Student: What is the target, and where does the binder sit?

Tutor: It is dihydrofolate reductase from Gammaproteobacteria. A nanobody is modelled against helices and loops where hydrophobic residues lie among charged ones. All structures and outcomes here are computed, not measured.

Student: The target sequence is: MIISSLVAMNADRLIGVNNDLPWKLKDDLEHFKNYSMHKPIIMGRNTFESIGRPLPNRTNIIVSNKLESIEGCYICKSLDEAIELGEKYTNDEIILIGGSRIFEEGMSRVNKLVISWVNAAHLEGDVYFPEFSIDDWLEVSSENFDQSDQNEFAFTIKEYIKK

The starting nanobody is: EVQLVESGGGLVQPGGSLRLSCAASGFTFGSFYMSWVRQAPGKGLEWIGRISPGGDTKYNPSLKSLVTISRDNSKNTLYLQMNSLRAEDTATYYCARTPSERFLDLLDWDEMYYWGQGTTVTVSS

Backbone model:
Amino acid sequence: MIISSLVAMNADRLIGVNNDLPWKLKDDLEHFKNYSMHKPIIMGRNTFESIGRPLPNRTNIIVSNKLESIEGCYICKSLDEAIELGEKYTNDEIILIGGSRIFEEGMSRVNKLVISWVNAAHLEGDVYFPEFSIDDWLEVSSENFDQSDQNEFAFTIKEYIKK
Amino acid sequence: EVQLVESGGGLVQPGGSLRLSCAASGFTFGSFYMSWVRQAPGKGLEWIGRISPGGDTKYNPSLKSLVTISRDNSKNTLYLQMNSLRAEDTATYYCARTPSERFLDLLDWDEMYYWGQGTTVTVSS
Repeated sequence: MIISSLVAMNADRLIGVNNDLPWKLKDDLEHFKNYSMHKPIIMGRNTFESIGRPLPNRTNIIVSNKLESIEGCYICKSLDEAIELGEKYTNDEIILIGGSRIFEEGMSRVNKLVISWVNAAHLEGDVYFPEFSIDDWLEVSSENFDQSDQNEFAFTIKEYIKK
Repeated sequence: EVQLVESGGGLVQPGGSLRLSCAASGFTFGSFYMSWVRQAPGKGLEWIGRISPGGDTKYNPSLKSLVTISRDNSKNTLYLQMNSLRAEDTATYYCARTPSERFLDLLDWDEMYYWGQGTTVTVSS
């Protein structure tokens, strides 16, 4: 079973500002859509509210102690419950999509990182990916994307597997 | 379970003003981005504007001078104020619960939105 974190961050590990993404990167959202399609996705409440609805053609799992029911989603009280539920819907990959608490709790469980490294230094923000040692991870893929009318910043999508 | 109900449409003379309302229920209204969209007869959907949970707005540049979007989170209500109406503003007006600005491109237009049933505005002398 692959358990991955799917995330865009800058060199400072910034992932969010004011309950939204810090940048507009159309090609990264397309990558997100394509990578996650037909797979279980696990998220916190704030991430769900920023997306605004269950994502089609995916098993949507929200980790929250406060939510009771949302149409089109499963609600779990813990990340371990969410992963266990996701394992019933796939034999391939379960994807953590945020926010920072889900990513932090997931660091001991994930065996793959899919990181979009955004070339955007010194941005102000309030949500960060947890500190981690990149030396524990083997890079297995890299794809560059240029700044354009559709991508506010240049970025590089890299895939890593746990050493 | 999510319900959005528009009201306040009707017949208005050119140059007139109108305020549309959207009553929301079945979700935590104050946590979501909301939008107004319209569809003129025989035309496609046209985005009017969007408002964040905190009240920050963004408008279609071609409509910016004609419209103001506001919300009252304590009343679960979204508003559209329209001024200086013209015949070309005749349309059905919809409110929608939409992604945050940065997530807009994640979904196709018809995949993303919980829609109201619409309210019809007719601008005619």

Numbering runs sequentially along each chain, not by an antibody scheme. Binder P99, in CDR3, grazes target S50 and I51. What is your verdict on P99M?

Tutor: Unfavourable; predicted binding goes down. No reliable pose emerges, but proline's rigid ring may help shape the loop.

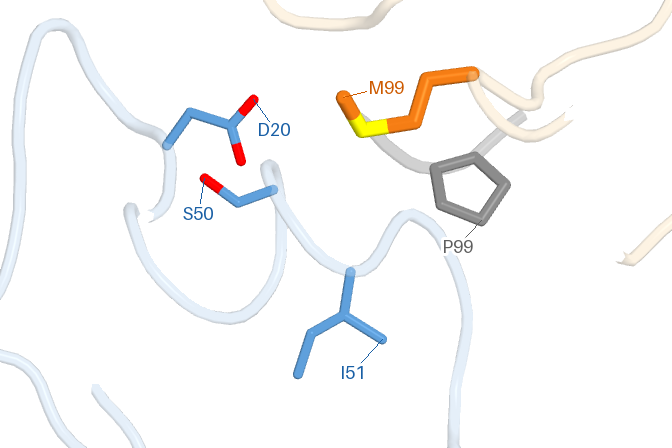
P99M near target D20, S50 and I51, with the old side chain gray, the new orange and target residues blue. Throughout, dashed lines are the polar contacts of just the one model drawn; only those that persist from model to model count as bonds in the text.

Student: Binder F32, in CDR1, rests against target F48, E49 and G52. In CDR3, F103 meets target L21, L29, S50 and I51, and L107 meets target R53 and P56. Do F32N, F103Y and L107Q strengthen or weaken the complex?

Tutor: They greatly weaken the predicted complex. Its geometry is uncertain, though making these hydrophobic contacts more polar plausibly hurts.

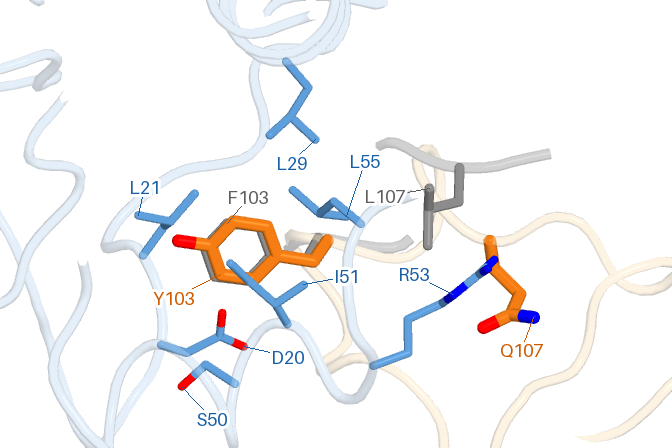
F103Y and L107Q near target L21, L29, I51 and R53.

Student: Binder S31, in CDR1, touches target E49. Does S31Q undermine what the working design does well?

Tutor: Yes, expected binding falls. Glutamine may be too long here, though no dependable pose confirms that.

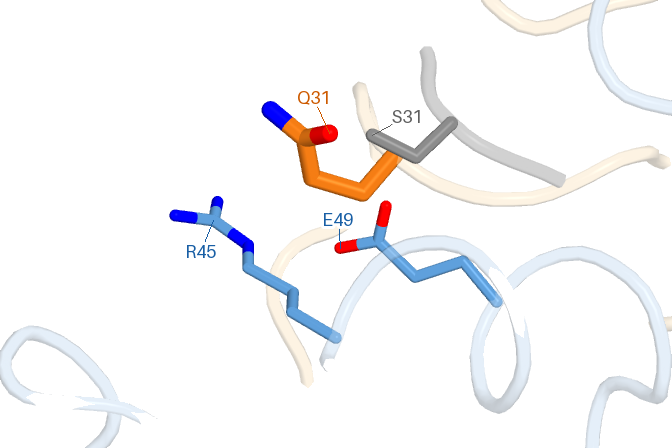
S31Q near target R45 and E49.

Student: F32K replaces the ring beside target F48, and Y33H changes a neighbour that brushes target D20. Does this mutant outperform the working design?

Tutor: No, it is predicted to underperform badly and cannot be placed reliably. Lost aromatic packing is one possible cause.

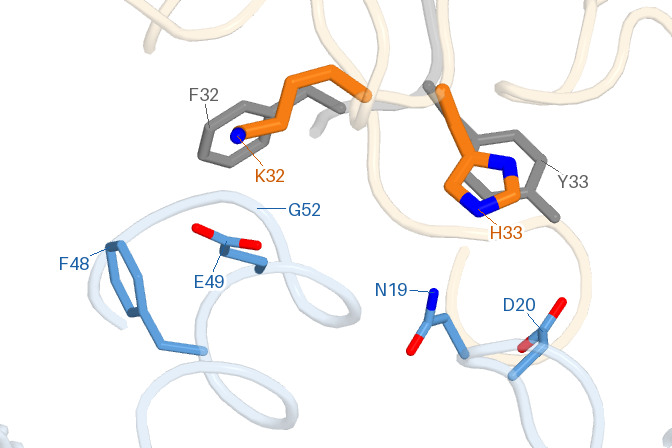
F32K and Y33H near target D20, F48 and E49.

Student: How do you judge F32H, P99G and L107V, at positions facing target F48, S50 and R53 respectively?

Tutor: Unfavourably; computed binding drops. The pose is unresolved, but glycine could loosen the loop, and histidine or valine could pack less well.

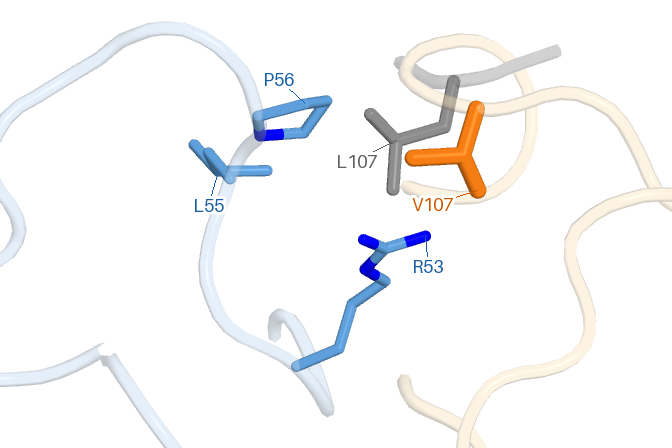
L107V near target R53, L55 and P56.

Student: Does L107F alone, changing the leucine against target R53 and P56, strengthen or weaken the complex?

Tutor: It strengthens the modelled complex and joins the working design. F107 contacts target I51, R53 and L55, while binder L106 shifts from target L55 to L29. The larger ring probably fills this hydrophobic patch better.

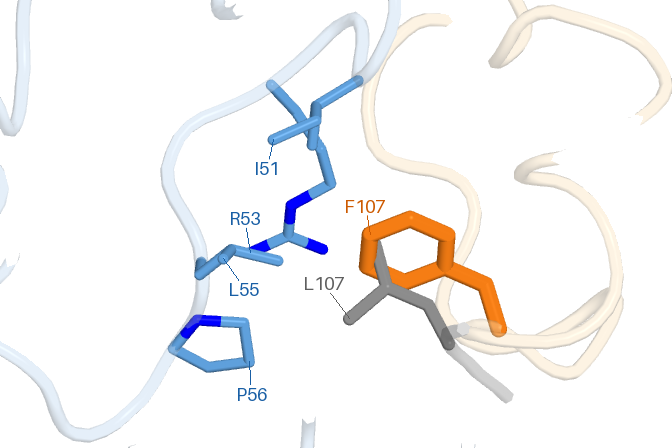
L107F near target I51, R53, L55 and P56.

Student: Binder S31 and F32 both touch target E49, and Y113 in CDR3 lies against target R53. Do S31D, F32H and Y113R undermine the working design?

Tutor: Yes, predicted binding falls sharply. Without a trustworthy pose, I can only suspect repulsion: aspartate near target E49, arginine near target R53.

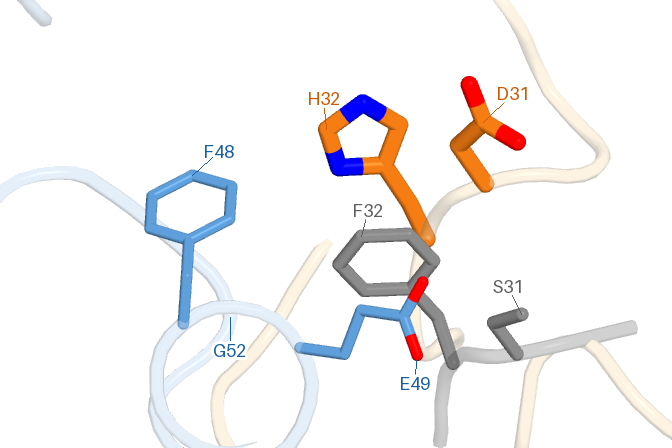
F32H and S31D near target F48, E49 and G52.

Student: In CDR3, R102 lies along target D20, L21, W23 and K24, its backbone hydrogen-bonding to D20, while L104 has no steady partner. Does the mutant with R102Y and L104V outperform the working design?

Tutor: Yes, it is predicted to, and both mutations carry forward. Y102 keeps the backbone bond, sits against target L21, W23 and L29, and hydrogen-bonds to target D28 and the L29 backbone. V104 only skims target K24, which gains a backbone hydrogen bond from binder E101 and a salt bridge with binder D105. Binder F103 also reaches target F32. Tyrosine's ring and hydroxyl seem suited to this mixed surface, but neither mutation is tested alone.

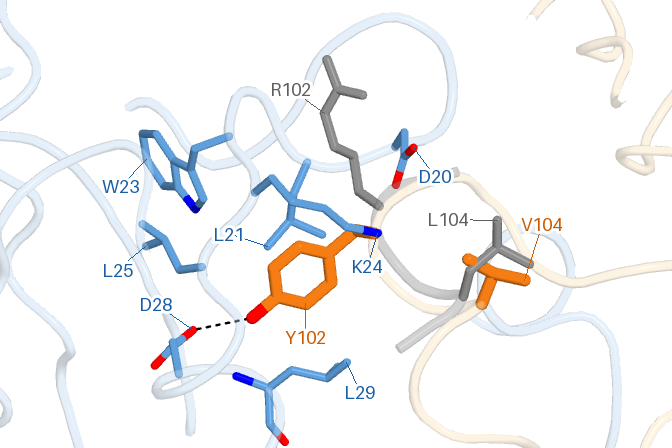
R102Y and L104V near target W23, K24, D28 and L29.

Student: Binder F107 contacts target I51, R53 and L55, and binder Y113 contacts target R53 and P54. Do F107Y and Y113R tighten or loosen binding?

Tutor: They loosen predicted binding considerably, leaving no clear pose. Burying a hydroxyl or bringing positive charges together could be responsible.

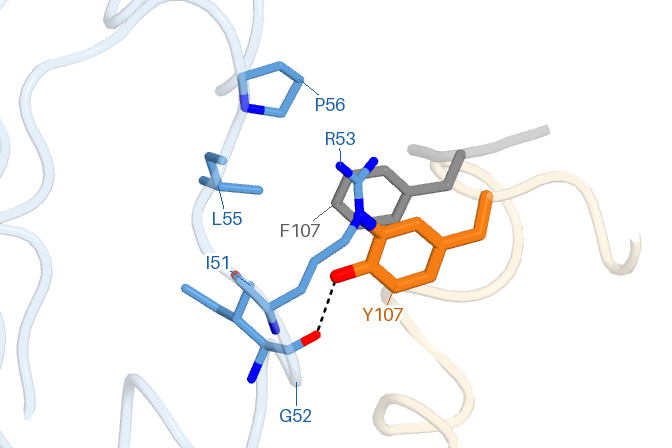
F107Y near target I51, R53 and L55.

Student: F32Y, Y102W and Y113S change the rings against target F48, W23 and P54 respectively. Do they undermine the interface?

Tutor: Yes, severely, in the prediction. The new contacts are uncertain, but tryptophan lacks tyrosine's hydrogen-bonding hydroxyl, and serine offers little packing surface.

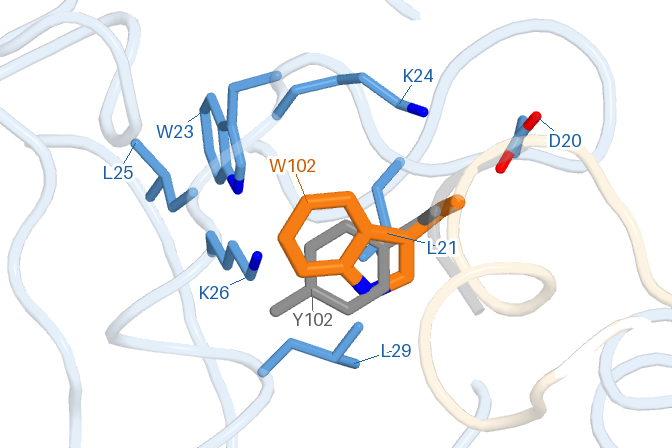
Y102W near target L21, W23 and L29.

Student: Binder Y33 brushes target N18, N19 and D20; binder F103 nestles among target L21, L29, F32, S50 and I51; and binder E111's backbone bonds to target R53. Your verdict on Y33N, F103Q and E111W?

Tutor: Very unfavourable; computed binding plunges. No convincing pose results, though glutamine seems a poor match for that largely hydrophobic pocket.

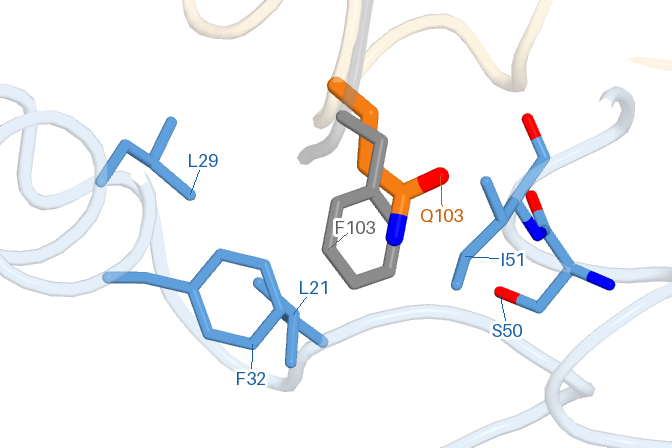
F103Q near target L21, L29, F32 and I51.

Student: P99M and F103V change the proline beside target S50 and that same pocket ring. Is the complex stronger or weaker?

Tutor: Much weaker, as modelled, with no settled pose. P99M alone cost less in an earlier background, so valine may add to the loss by underfilling the pocket.

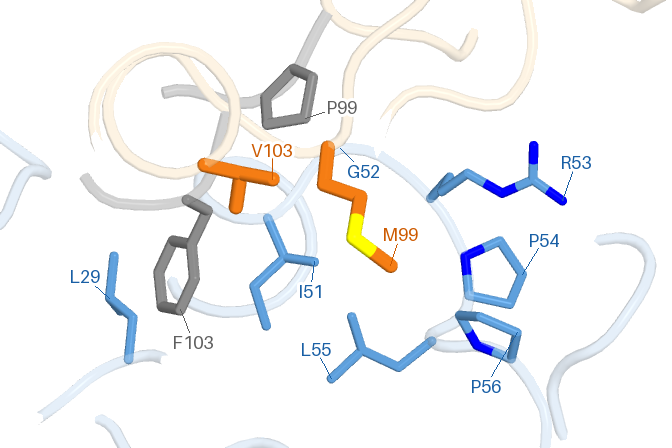
F103V and P99M near target L29, I51 and L55.

Student: S31E and F32L alter the contacts around target E49, and Y113W those with target R53 and P54. Do they undermine the working design?

Tutor: Yes, expected binding is far poorer. W113 additionally reaches target F48, I70 and E71, and E31's backbone bonds to target N19. However, L32 retains only target E49, and binder R97 loses its hydrogen bond to the target G52 backbone. Those losses may outweigh the gains.

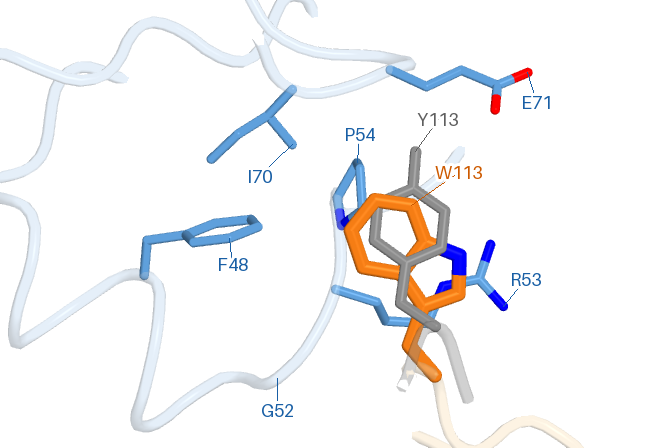
Y113W near target F48, R53, P54, I70 and E71.

Student: Binder S100 hydrogen-bonds to target D20 and S50, beside the pocket holding binder F103. Does the mutant with S100G and F103Y outperform the working design?

Tutor: No, its predicted binding falls far short. G100 keeps only a backbone bond with target S50, and Y103 loses target L29 and F32 while meeting D20. Binder Y102 also loses its bonds to target D28 and L29. Removing one hydroxyl and adding another probably unseats the loop.

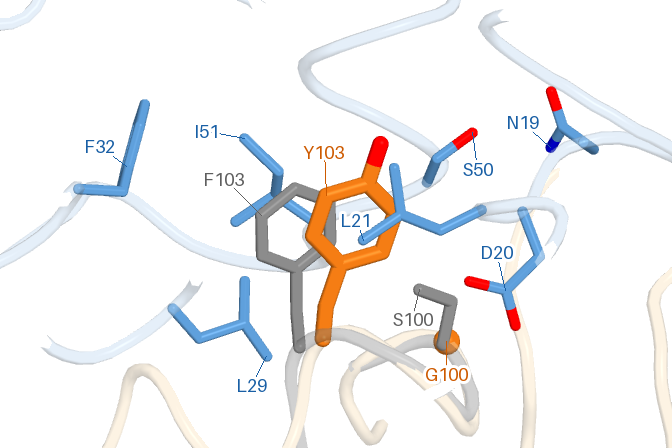
F103Y and S100G near target D20, L21, S50 and I51.

Student: Binder Y102 bonds to target D20, D28 and L29, binder F103 occupies the pocket, and binder D105 pairs with target K24. What verdict do Y102G, F103W and D105E get?

Tutor: Favourable; predicted binding goes up, and all three are kept. W103 retains the pocket contacts and adds a hydrogen bond to target S50. G102 keeps just the backbone bond to target D20, and E105 grazes target K26 and L29. Binder E101 trades its backbone bond to target K24 for a salt bridge, though binder K58 now brings a like charge close. Perhaps tryptophan fills the pocket better while glycine gives it room, but their contributions cannot be separated.

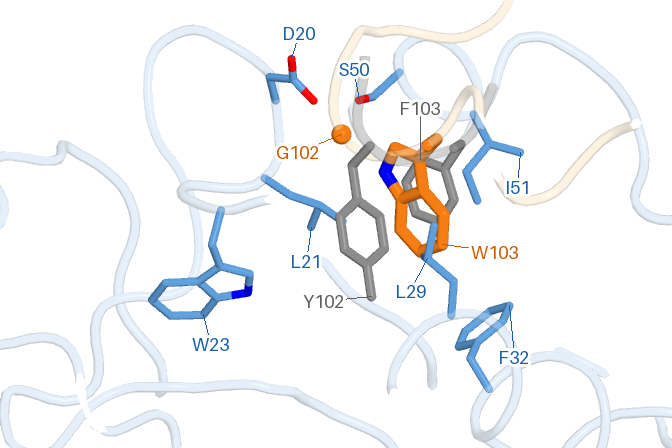
F103W and Y102G near target L21, L29, F32 and S50.

Student: Binder P99 and E105 touch the target only lightly, while binder L106 leans on target L29, F32 and K33. Do P99V, E105D and L106D strengthen or weaken the complex?

Tutor: They are predicted to weaken it greatly. The pose is unreliable, but aspartate against hydrophobic side chains is a likely cost, as is losing proline.

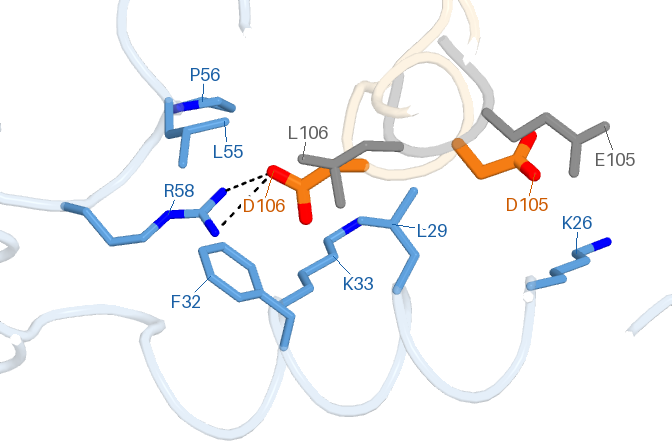
L106D and E105D near target K26, L29, F32 and K33.

Student: F32H changes the ring against target F48, E101R the partner of target K24, and W103I the pocket residue. Do they undermine the working design?

Tutor: Yes, computed binding drops steeply, with no credible pose. Charge reversal beside target K24 and reduced aromatic packing could both contribute.

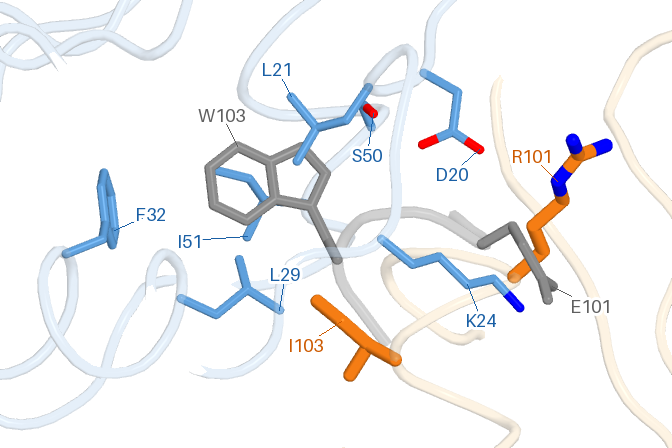
W103I and E101R near target K24, L29, F32 and I51.

Student: Which design comes out best overall?

Tutor: The one carrying Y102G, F103W and D105E on top of L107F and L104V, so glycine replaces the original R102. Its predicted binding is far better than the starting nanobody's, with moderate confidence in the interface.

Its sequence is: EVQLVESGGGLVQPGGSLRLSCAASGFTFGSFYMSWVRQAPGKGLEWIGRISPGGDTKYNPSLKSLVTISRDNSKNTLYLQMNSLRAEDTATYYCARTPSEGWVELFDWDEMYYWGQGTTVTVSS

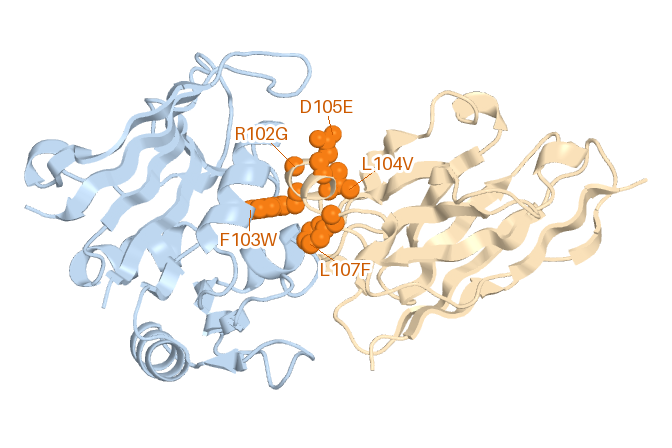
The whole final complex, with the target pale blue, the binder pale orange and side chains that differ from the start as orange spheres.

Student: What does this target want from a binder?

Tutor: The predictions favour hydrophobic side chains on CDR3: tryptophan at 103 among target L21, L29, F32 and I51, leucine at 106 alongside, and phenylalanine at 107 against target I51, R53 and L55. Binder F32 packs beside target F48, and binder Y113 and Y114 against target R53.

Around these, they favour polar anchors: binder S100 with target D20 and S50, binder E101 with target K24, and binder R97 with the target G52 backbone. Binder positions 102 and 111 bond through their backbones, and 102 can do without a side chain when tryptophan follows it.

They argue for keeping binder S31 and P99, and against small or more polar replacements at the hydrophobic contacts, or like charges facing target E49 and R53. Most of those warnings come from combined mutations, so the blame on any one position remains an inference.